The target is arsenate reductase from Planctomycetia.

Target sequence: MAKKIDWMYQRKSCVTCQRARDYLEAVESPIKESVDAVKIRYSTAEALALLEGMNQMIASKGKNIVKFDLKKDRPDDETLLAHLMGPTGNLRAPTAKVGKTLLVGFSEETYKDVVG

Starting minibinder sequence: GYEDSPEYQRKSARVHRVVRELGMGEVFNEPDITDEIENMSDAELRAFIRNNVEDSAEEYGEEVSPEVVEVLVSMYFEVFDFMREERRRARQ

Predicted complex (target, then binder):
Amino acid sequence: MAKKIDWMYQRKSCVTCQRARDYLEAVESPIKESVDAVKIRYSTAEALALLEGMNQMIASKGKNIVKFDLKKDRPDDETLLAHLMGPTGNLRAPTAKVGKTLLVGFSEETYKDVVG
Amino acid sequence: GYEDSPEYQRKSARVHRVVRELGMGEVFNEPDITDEIENMSDAELRAFIRNNVEDSAEEYGEEVSPEVVEVLVSMYFEVFDFMREERRRARQ
């Protein structure tokens, strides 16, 4: 059974976000809290705060998937921010919390592995 | 609606062609943006477009130069500004 999405940062018109939503609908994974990325901006400090309590961050850029173990091998903040933030200094969309994992960007492979 | 306008169709086809030639997938789900952009300032709309272009480029793994991003922002702005102006007129 697919895991629930605890928190998701997304925009309605974002195609990447739509792909994530389509995946979640197909596996019947509900989104418990959704933040509208059109209305809410996460700066660097706020984005780093999203990692509090997380064990892992998985970031997708094209075909590249990078996984960070935040408890055993946490990289420096500069490295984390390079994967969390878009070029304009805002948190990337979509970004989602699933249990203790933060998913940045969308990859069907990653969503299947983490959500189900 | 605005979707039937030859001007909209021309502007939209042009930007979609450029996006496709760049190796990017679709950047916007256009039916969903009409309400989101209606009341944005021009600066807010450009930032909104820029964020979506950059998110899409990252999803498809394309490195798009800042100059190309700004060209896409300009092209999408022309489409969306036309769209919201036509919607405003239709409501009068």
């Amino acid at each position: 059974m697919a895991k629930k999405i605890d928190w998701m940062y997304q925009r309605k018109s974002c195609v990447t976000c739509q792909r994530a939503r389509d995946y979640l609908e197909a596996v019947e994974s509900p989104i418990k809290e959704s933040v509208d990325a059109v209305k809410i901006r996460y700066s660097t400090a706020e984005a780093l705060a999203l990692l509090e309590g997380m064990n892992q961050m998985i970031a997708s850029k094209g075909k590249n998937i990078v996984k960070f173990d935040l408890k055993k091998d946490r990289p420096d903040d500069e490295t984390l921010l390079a994967h969390l933030m878009g070029p304009t200094g805002n948190l990337r969309a979509p970004t989602a919390k699933v249990g203790k994992t933060l998913l940045v960007g969308f990859s069907e492979e990653t969503y299947k592995d983490v959500v189900g | 609606g605005y979707e039937d306008s030859p001007e909209y169709q021309r502007k939209s086809a042009r930007v979609h062609r450029v996006v496709r030639e760049l190796g990017m997938g679709e950047v916007f789900n256009e039916p969903d943006i009409t309400d989101e952009i209606e009341n944005m300032s021009d600066a807010e709309l450009r930032a909104f477009i820029r964020n979506n272009v950059e998110d899409s480029a990252e999803e498809y793994g394309e490195e798009v130069s800042p100059e190309v991003v700004e060209v896409l922002v300009s092209m999408y702005f022309e489409v969306f500004d036309f769209m919201r102006e036509e919607r405003r007129r239709a409501r009068q």

All structures here, and all verdicts on whether a mutation strengthens, weakens or preserves binding, are computed rather than measured.

Following E59N, how does the binder compare with the starting design? It is predicted to bind better. In the binder's third helix, E59 forms a salt bridge with target R19 and a hydrogen bond with T16. Asparagine gives these up, still rests against T16, and hydrogen-bonds to target R92 and the backbone of A93. A short, neutral amide that both donates and accepts hydrogen bonds seems to suit this spot. The variant becomes the current lead.

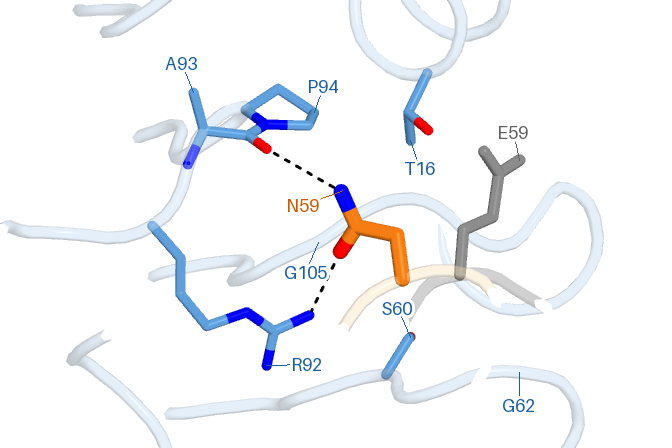
E59N is shown with the old side chain in gray, the new in orange, and target residues including T16, R92 and A93 in blue. These views use one predicted model apiece and draw its polar contacts as dashes; only those that persist from model to model count as bonds in the text.

Where does N51E belong: stronger binder, weaker binder or no change? No change is predicted, and it is not kept. Binder N51, in the third helix, only grazes the target, whereas glutamate makes a salt bridge with target R41 and a hydrogen bond with N90. Losses elsewhere, including the bond from binder E54 to target T88, may offset the gain.

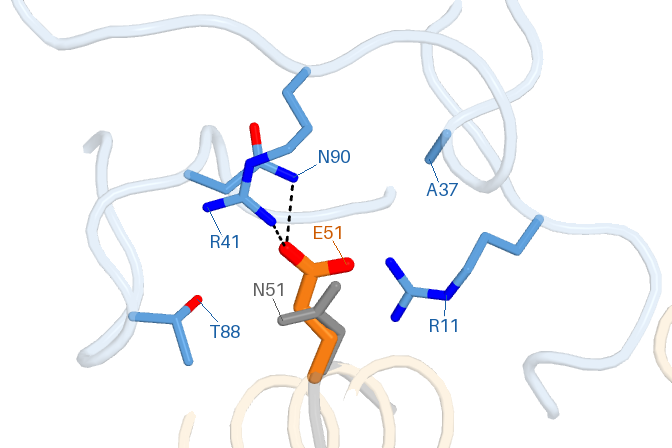
N51E is shown with target R41, T88 and N90.

If you tried G61H, what would you anticipate? A decline in predicted binding. Histidine in this binder loop settles against target G62, but nearby binder E58 loses its salt bridge to target K61. The loop may need glycine's small size or flexibility, and the current lead keeps it.

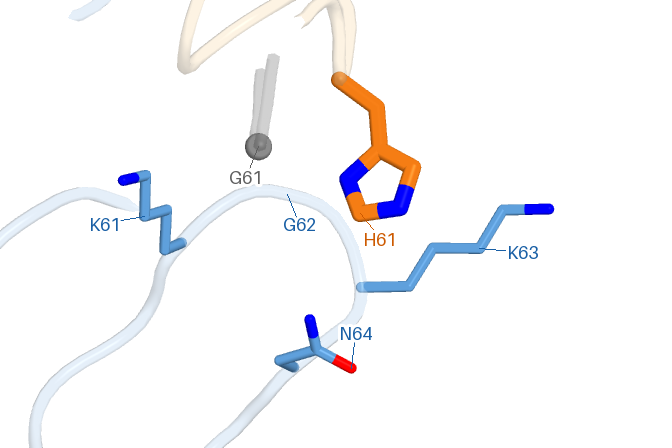
G61H appears beside target K61 and G62.

Assuming the N52Q variant were built, would it beat the current lead? Most likely yes, according to the prediction. This third-helix residue keeps its hydrogen bond to target R11, while its close packing shifts from R11 to target C14. The extra methylene probably adds reach while preserving the amide chemistry. N52Q joins E59N in the current lead.

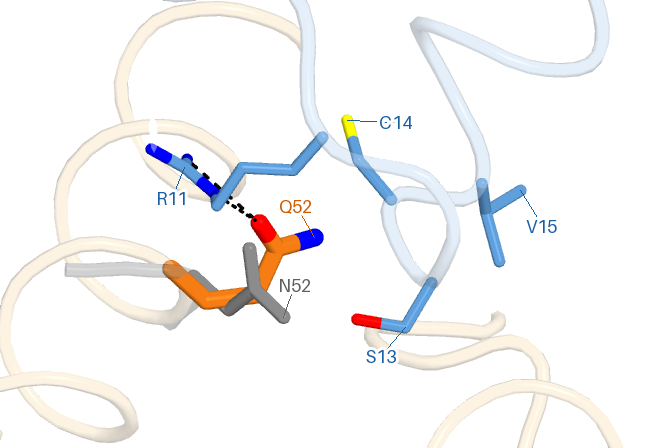
N52Q is shown with target R11 and C14.

Following N29D, how does the binder compare with the current lead? It is predicted to bind worse, so N29 stays. This binder loop residue retains its backbone hydrogen bond with target S13 but loses contact with V15. A charged carboxylate may be harder to accommodate than an amide beside that nonpolar side chain.

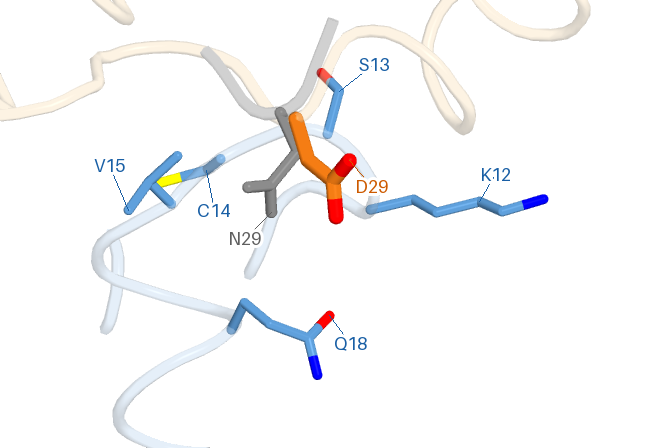
N29D appears with target S13 and V15.

Does E58D sort as stronger, weaker or unchanged? Unchanged in predicted binding, and it is set aside. Binder E58, in the third helix, pairs with target K61 and lies against R92, while the shorter aspartate hardly reaches either. Those contacts apparently contribute little.

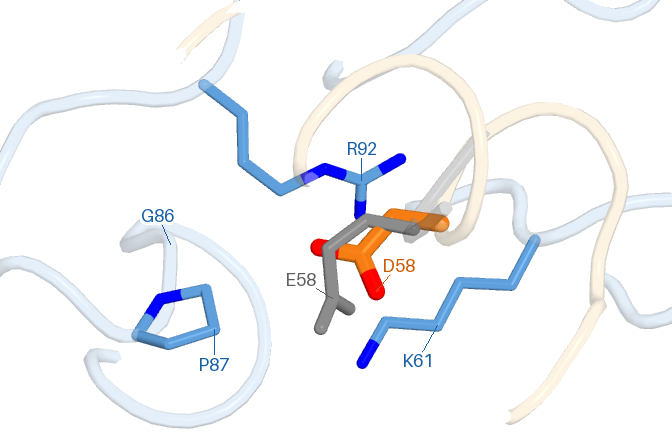
E58D is shown with target K61, P87 and R92.

What would you expect from trying N59M? A large predicted decline, with no reliable bound arrangement. Binder N59 hydrogen-bonds to target R92 and the A93 backbone, and methionine's longer, nonpolar side chain presumably cannot take over that role. The current lead keeps asparagine.

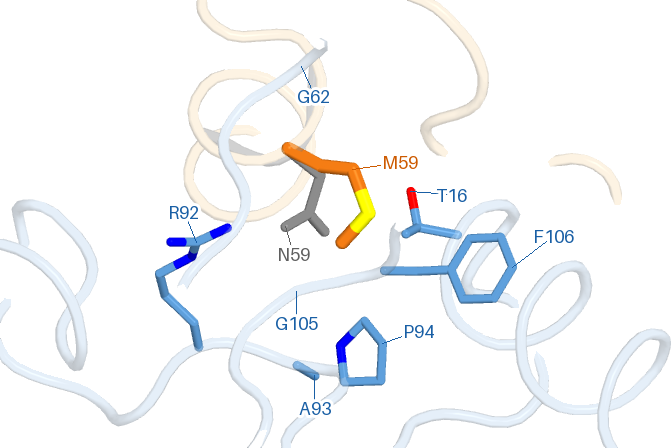
N59M is overlaid on the earlier pose, near target T16, R92 and A93.

If E36S/N51S were built, would it outdo the current lead? Probably not; it is predicted to fall far short, and its placement is uncertain. Binder E36, in the second helix, hydrogen-bonds to target S13 and the K12 and S13 backbone, while binder N51 bonds to target T88. Serine may be too short for these jobs, though the paired change cannot show which loss matters. Neither mutation is kept.

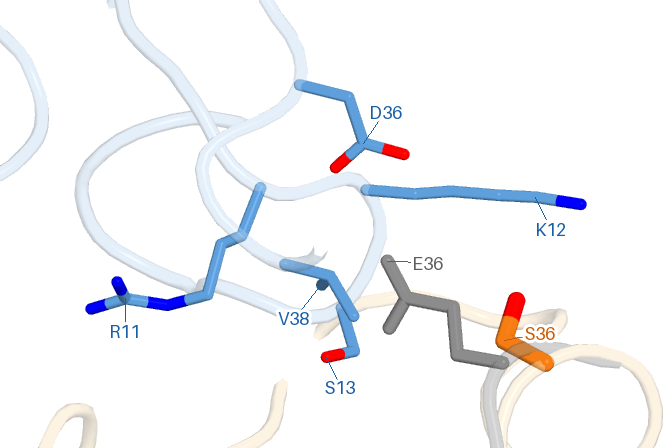
E36S is overlaid on the earlier pose, near target K12, S13 and D36.

After V27T, how does binding compare with the current lead's? It is predicted to be far worse, with no dependable complex, so valine stays. Binder V27 sits in a loop and only brushes target S13, C14 and V15. Threonine adds a hydroxyl at similar size, but such light contacts do not explain so large a drop.

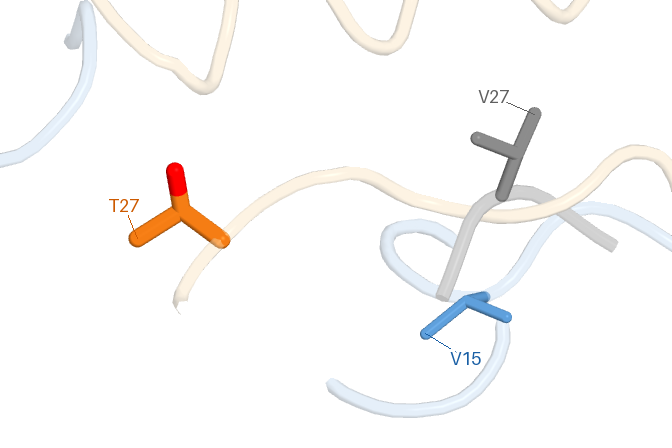
V27T is overlaid on the earlier pose beside target V15.

Which bin fits G61Y: stronger, weaker or no change? Much weaker, by prediction, and it is dropped. Binder G61 lies just at the edge of target K61 and G62, and the tyrosine variant cannot be placed with confidence. As with histidine, a ring may crowd the loop or restrict its backbone.

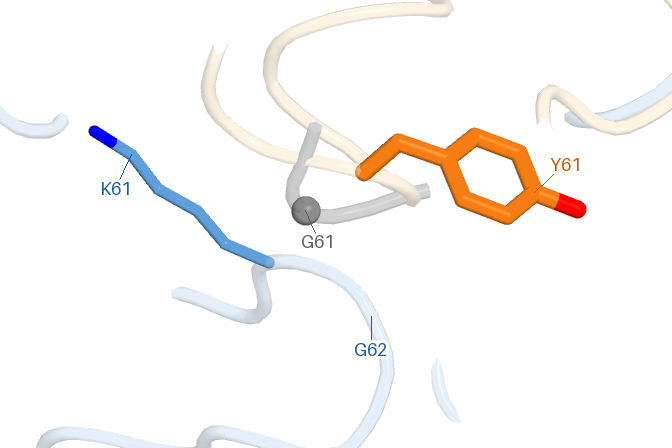
G61Y is overlaid on the earlier pose beside target K61 and G62.

If you tried D55I, what outcome would you anticipate? A steep decline in predicted binding, with no trustworthy model of the complex. Binder D55, in the third helix, forms a salt bridge with target R11, lies against R92 and hydrogen-bonds to the A93 backbone. Isoleucine offers neither charge nor a side-chain acceptor, a likely mismatch beside these arginines. D55 stays.

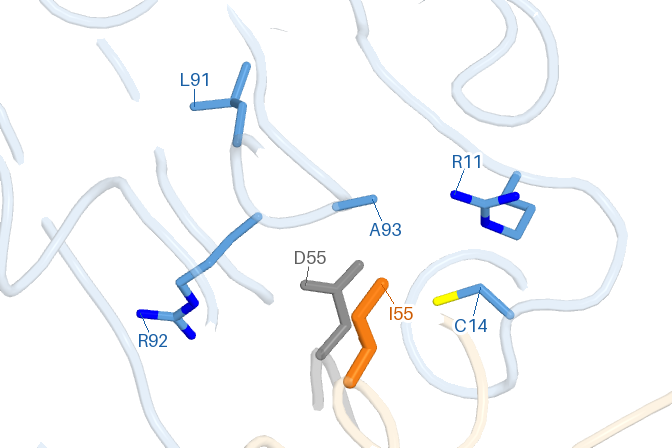
D55I is shown with target R11, R92 and A93.

Would an F28I/E58D variant beat the current lead? Probably not; its predicted binding falls short, and it is not kept. This happens even though binder D58 forms salt bridges with target K61 and R92. Since E58D alone is neutral in the same lead, suspicion falls on F28I or the combination. Binder loop residue 28 only skims target S13 and V15 before and after, so the contacts leave the loss unexplained.

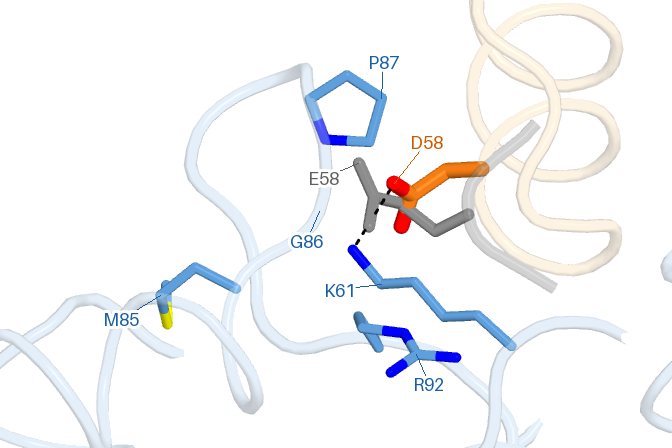
The E58D mutation of this step appears with target K61, P87 and R92.

Following D55P, how does the binder measure against the current lead? It is predicted to bind far worse, and where it would sit is unclear. Like isoleucine, proline removes the carboxylate that engages target R11 and the A93 backbone. It also lacks a backbone NH and may distort the binder's third helix. The current lead keeps aspartate.

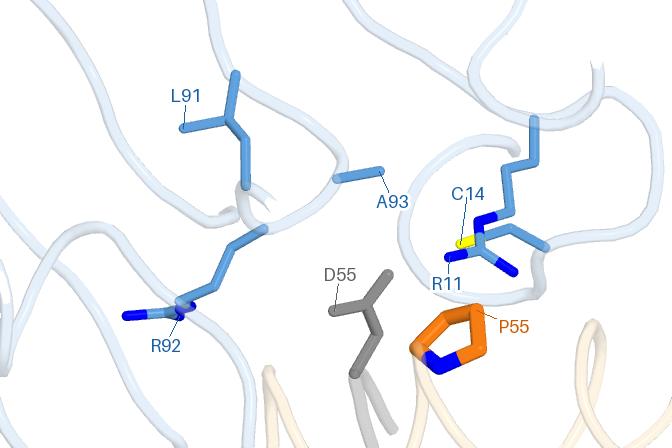
D55P is shown with target R11, R92 and A93.

Is I33A a stronger binder, a weaker one or no different? A stronger binder, by prediction. Binder I33, in the second helix, presses against target S13, which alanine scarcely touches. Binder E36 gains contact with target V38, although binder N29 and N59 lose some contact. Less bulk may let the helix settle more comfortably. The current lead becomes I33A/N52Q/E59N.

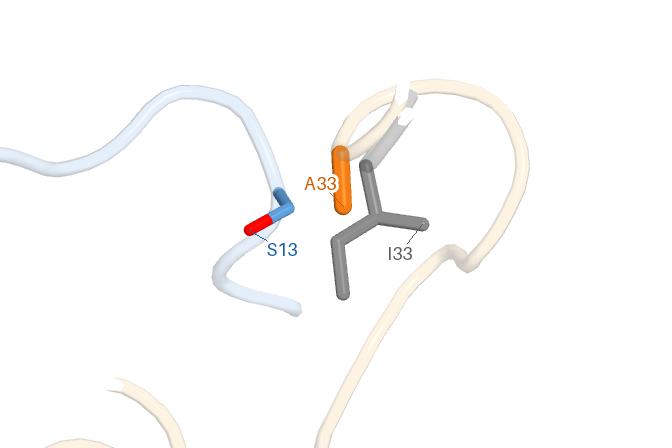
I33A appears beside target S13.

If you tried N29D in this new lead, what would you anticipate? A large decline in predicted binding, with no convincing bound structure. Binder N29 now holds target S13 only through a backbone hydrogen bond, which aspartate could in principle also make, so that contact does not account for the drop. Both steps with this mutation suggest that negative charge is unwelcome at this loop position. N29 stays.

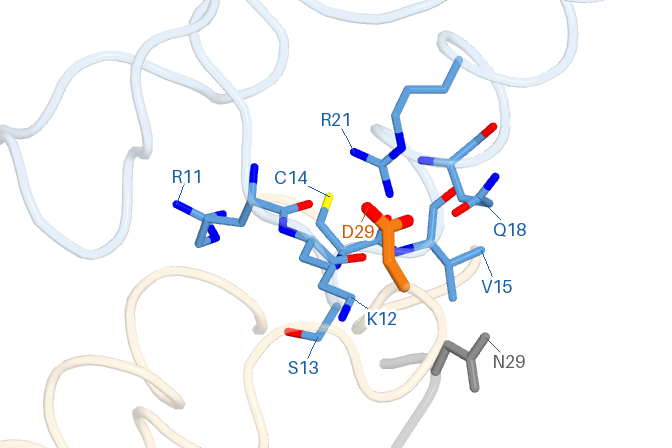
N29D is overlaid on the earlier pose, near target S13, C14 and V15.

Assuming V27W were built, would it beat the current lead? Probably not; it is predicted to fall far short, cannot be reliably positioned, and is discarded. In this lead, binder V27 makes a backbone hydrogen bond with target V15, and a bulky indole might push the loop out of line. Taken with V27T, the result suggests that the loop depends on both the modest size and the nonpolar character of valine.

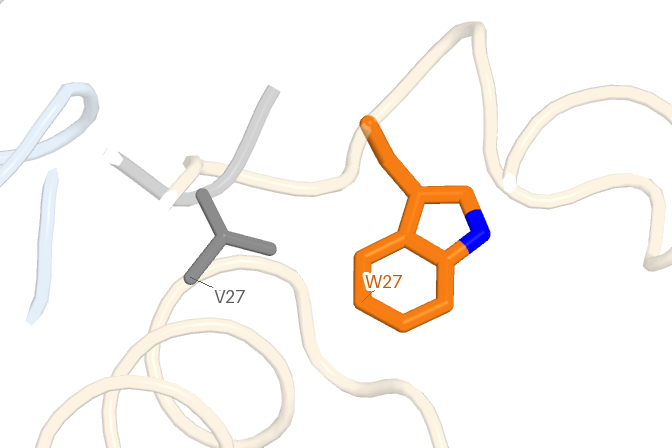
V27W is overlaid on the earlier pose, with no target residue near enough to be drawn.

Following D55N/N59E, how does the binder compare with the current lead? It is predicted to bind far worse, with its placement in doubt. Asparagine at binder position 55 lacks the charge for the salt bridge to target R11. Binder N59, which here rests against target T16 and hydrogen-bonds to the F106 backbone, reverts to the glutamate that fared less well at the start. Either mutation could hurt, and this step does not separate them. Neither is kept.

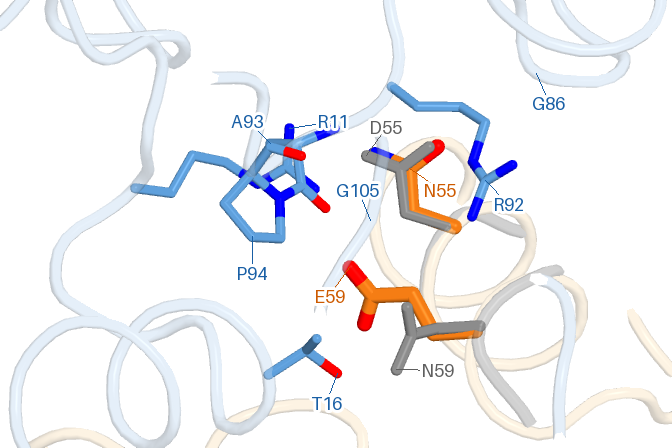
D55N/N59E is overlaid on the earlier pose, near target R11, T16, R92 and A93.

Where does D32A/E58D belong: stronger binder, weaker binder or no change? It is predicted to be a stronger binder, and both mutations are kept. In the binder's second helix, D32 lies against target K12 and S13, while alanine retains only the S13 contact. Binder residue 58 trades its salt bridge with target K61 and its contact with P87 for contact with R92, which binder D55 now also rests against. E58D alone is neutral in an earlier lead, but neither mutation is tried alone in this one, so the credit belongs to the pair.

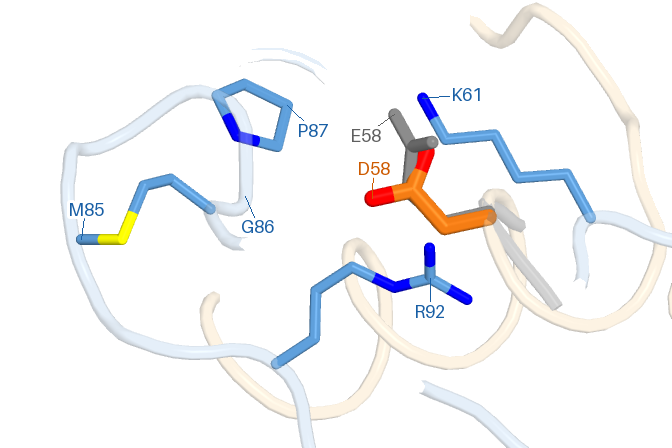
The E58D mutation of this step is shown with target K61, P87 and R92.

The best design overall is D32A/I33A/N52Q/E58D/E59N. It is predicted to bind far better than the starting design, and its interface is modelled with confidence.

Final sequence: GYEDSPEYQRKSARVHRVVRELGMGEVFNEPAATDEIENMSDAELRAFIRNQVEDSADNYGEEVSPEVVEVLVSMYFEVFDFMREERRRARQ

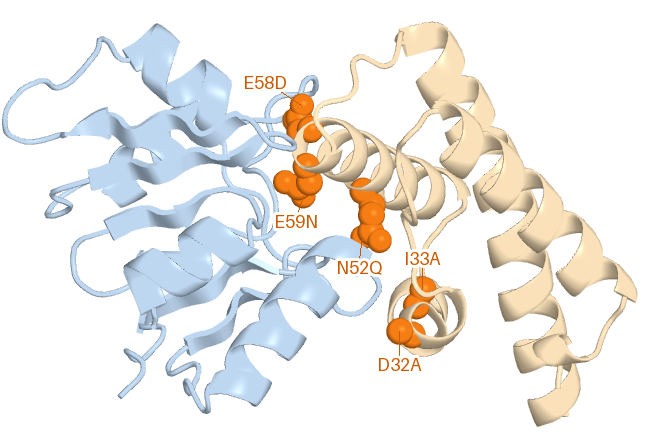
The whole final complex is shown with the target in pale blue, the binder in pale orange, and the side chains that differ from the start as orange spheres.

What does this target want from a binder? The predictions favor a third helix with polar side chains of well-matched length. Binder Q52 reaches target R11 and C14, binder D55 supplies a carboxylate for target R11 and the A93 backbone, and binder N59 fits a short amide among target T16, R92 and A93. Binder N51 and E54 add hydrogen bonds to target T88. Binder position 51 also tolerates glutamate, and position 58 accepts either acidic residue.

Along target residues K12 to V15, the predictions favor backbone hydrogen bonds from binder V27 and N29, side-chain hydrogen bonds from binder E36, and a small alanine at binder position 33. Alanine at 32 is favored together with D58. They argue against nonpolar replacements at binder positions 55 and 59, rings in place of G61, a negative charge at 29, polarity or bulk at 27, and serines at 36 and 51 together. Extra salt bridges alone are a poor guide to better predicted binding.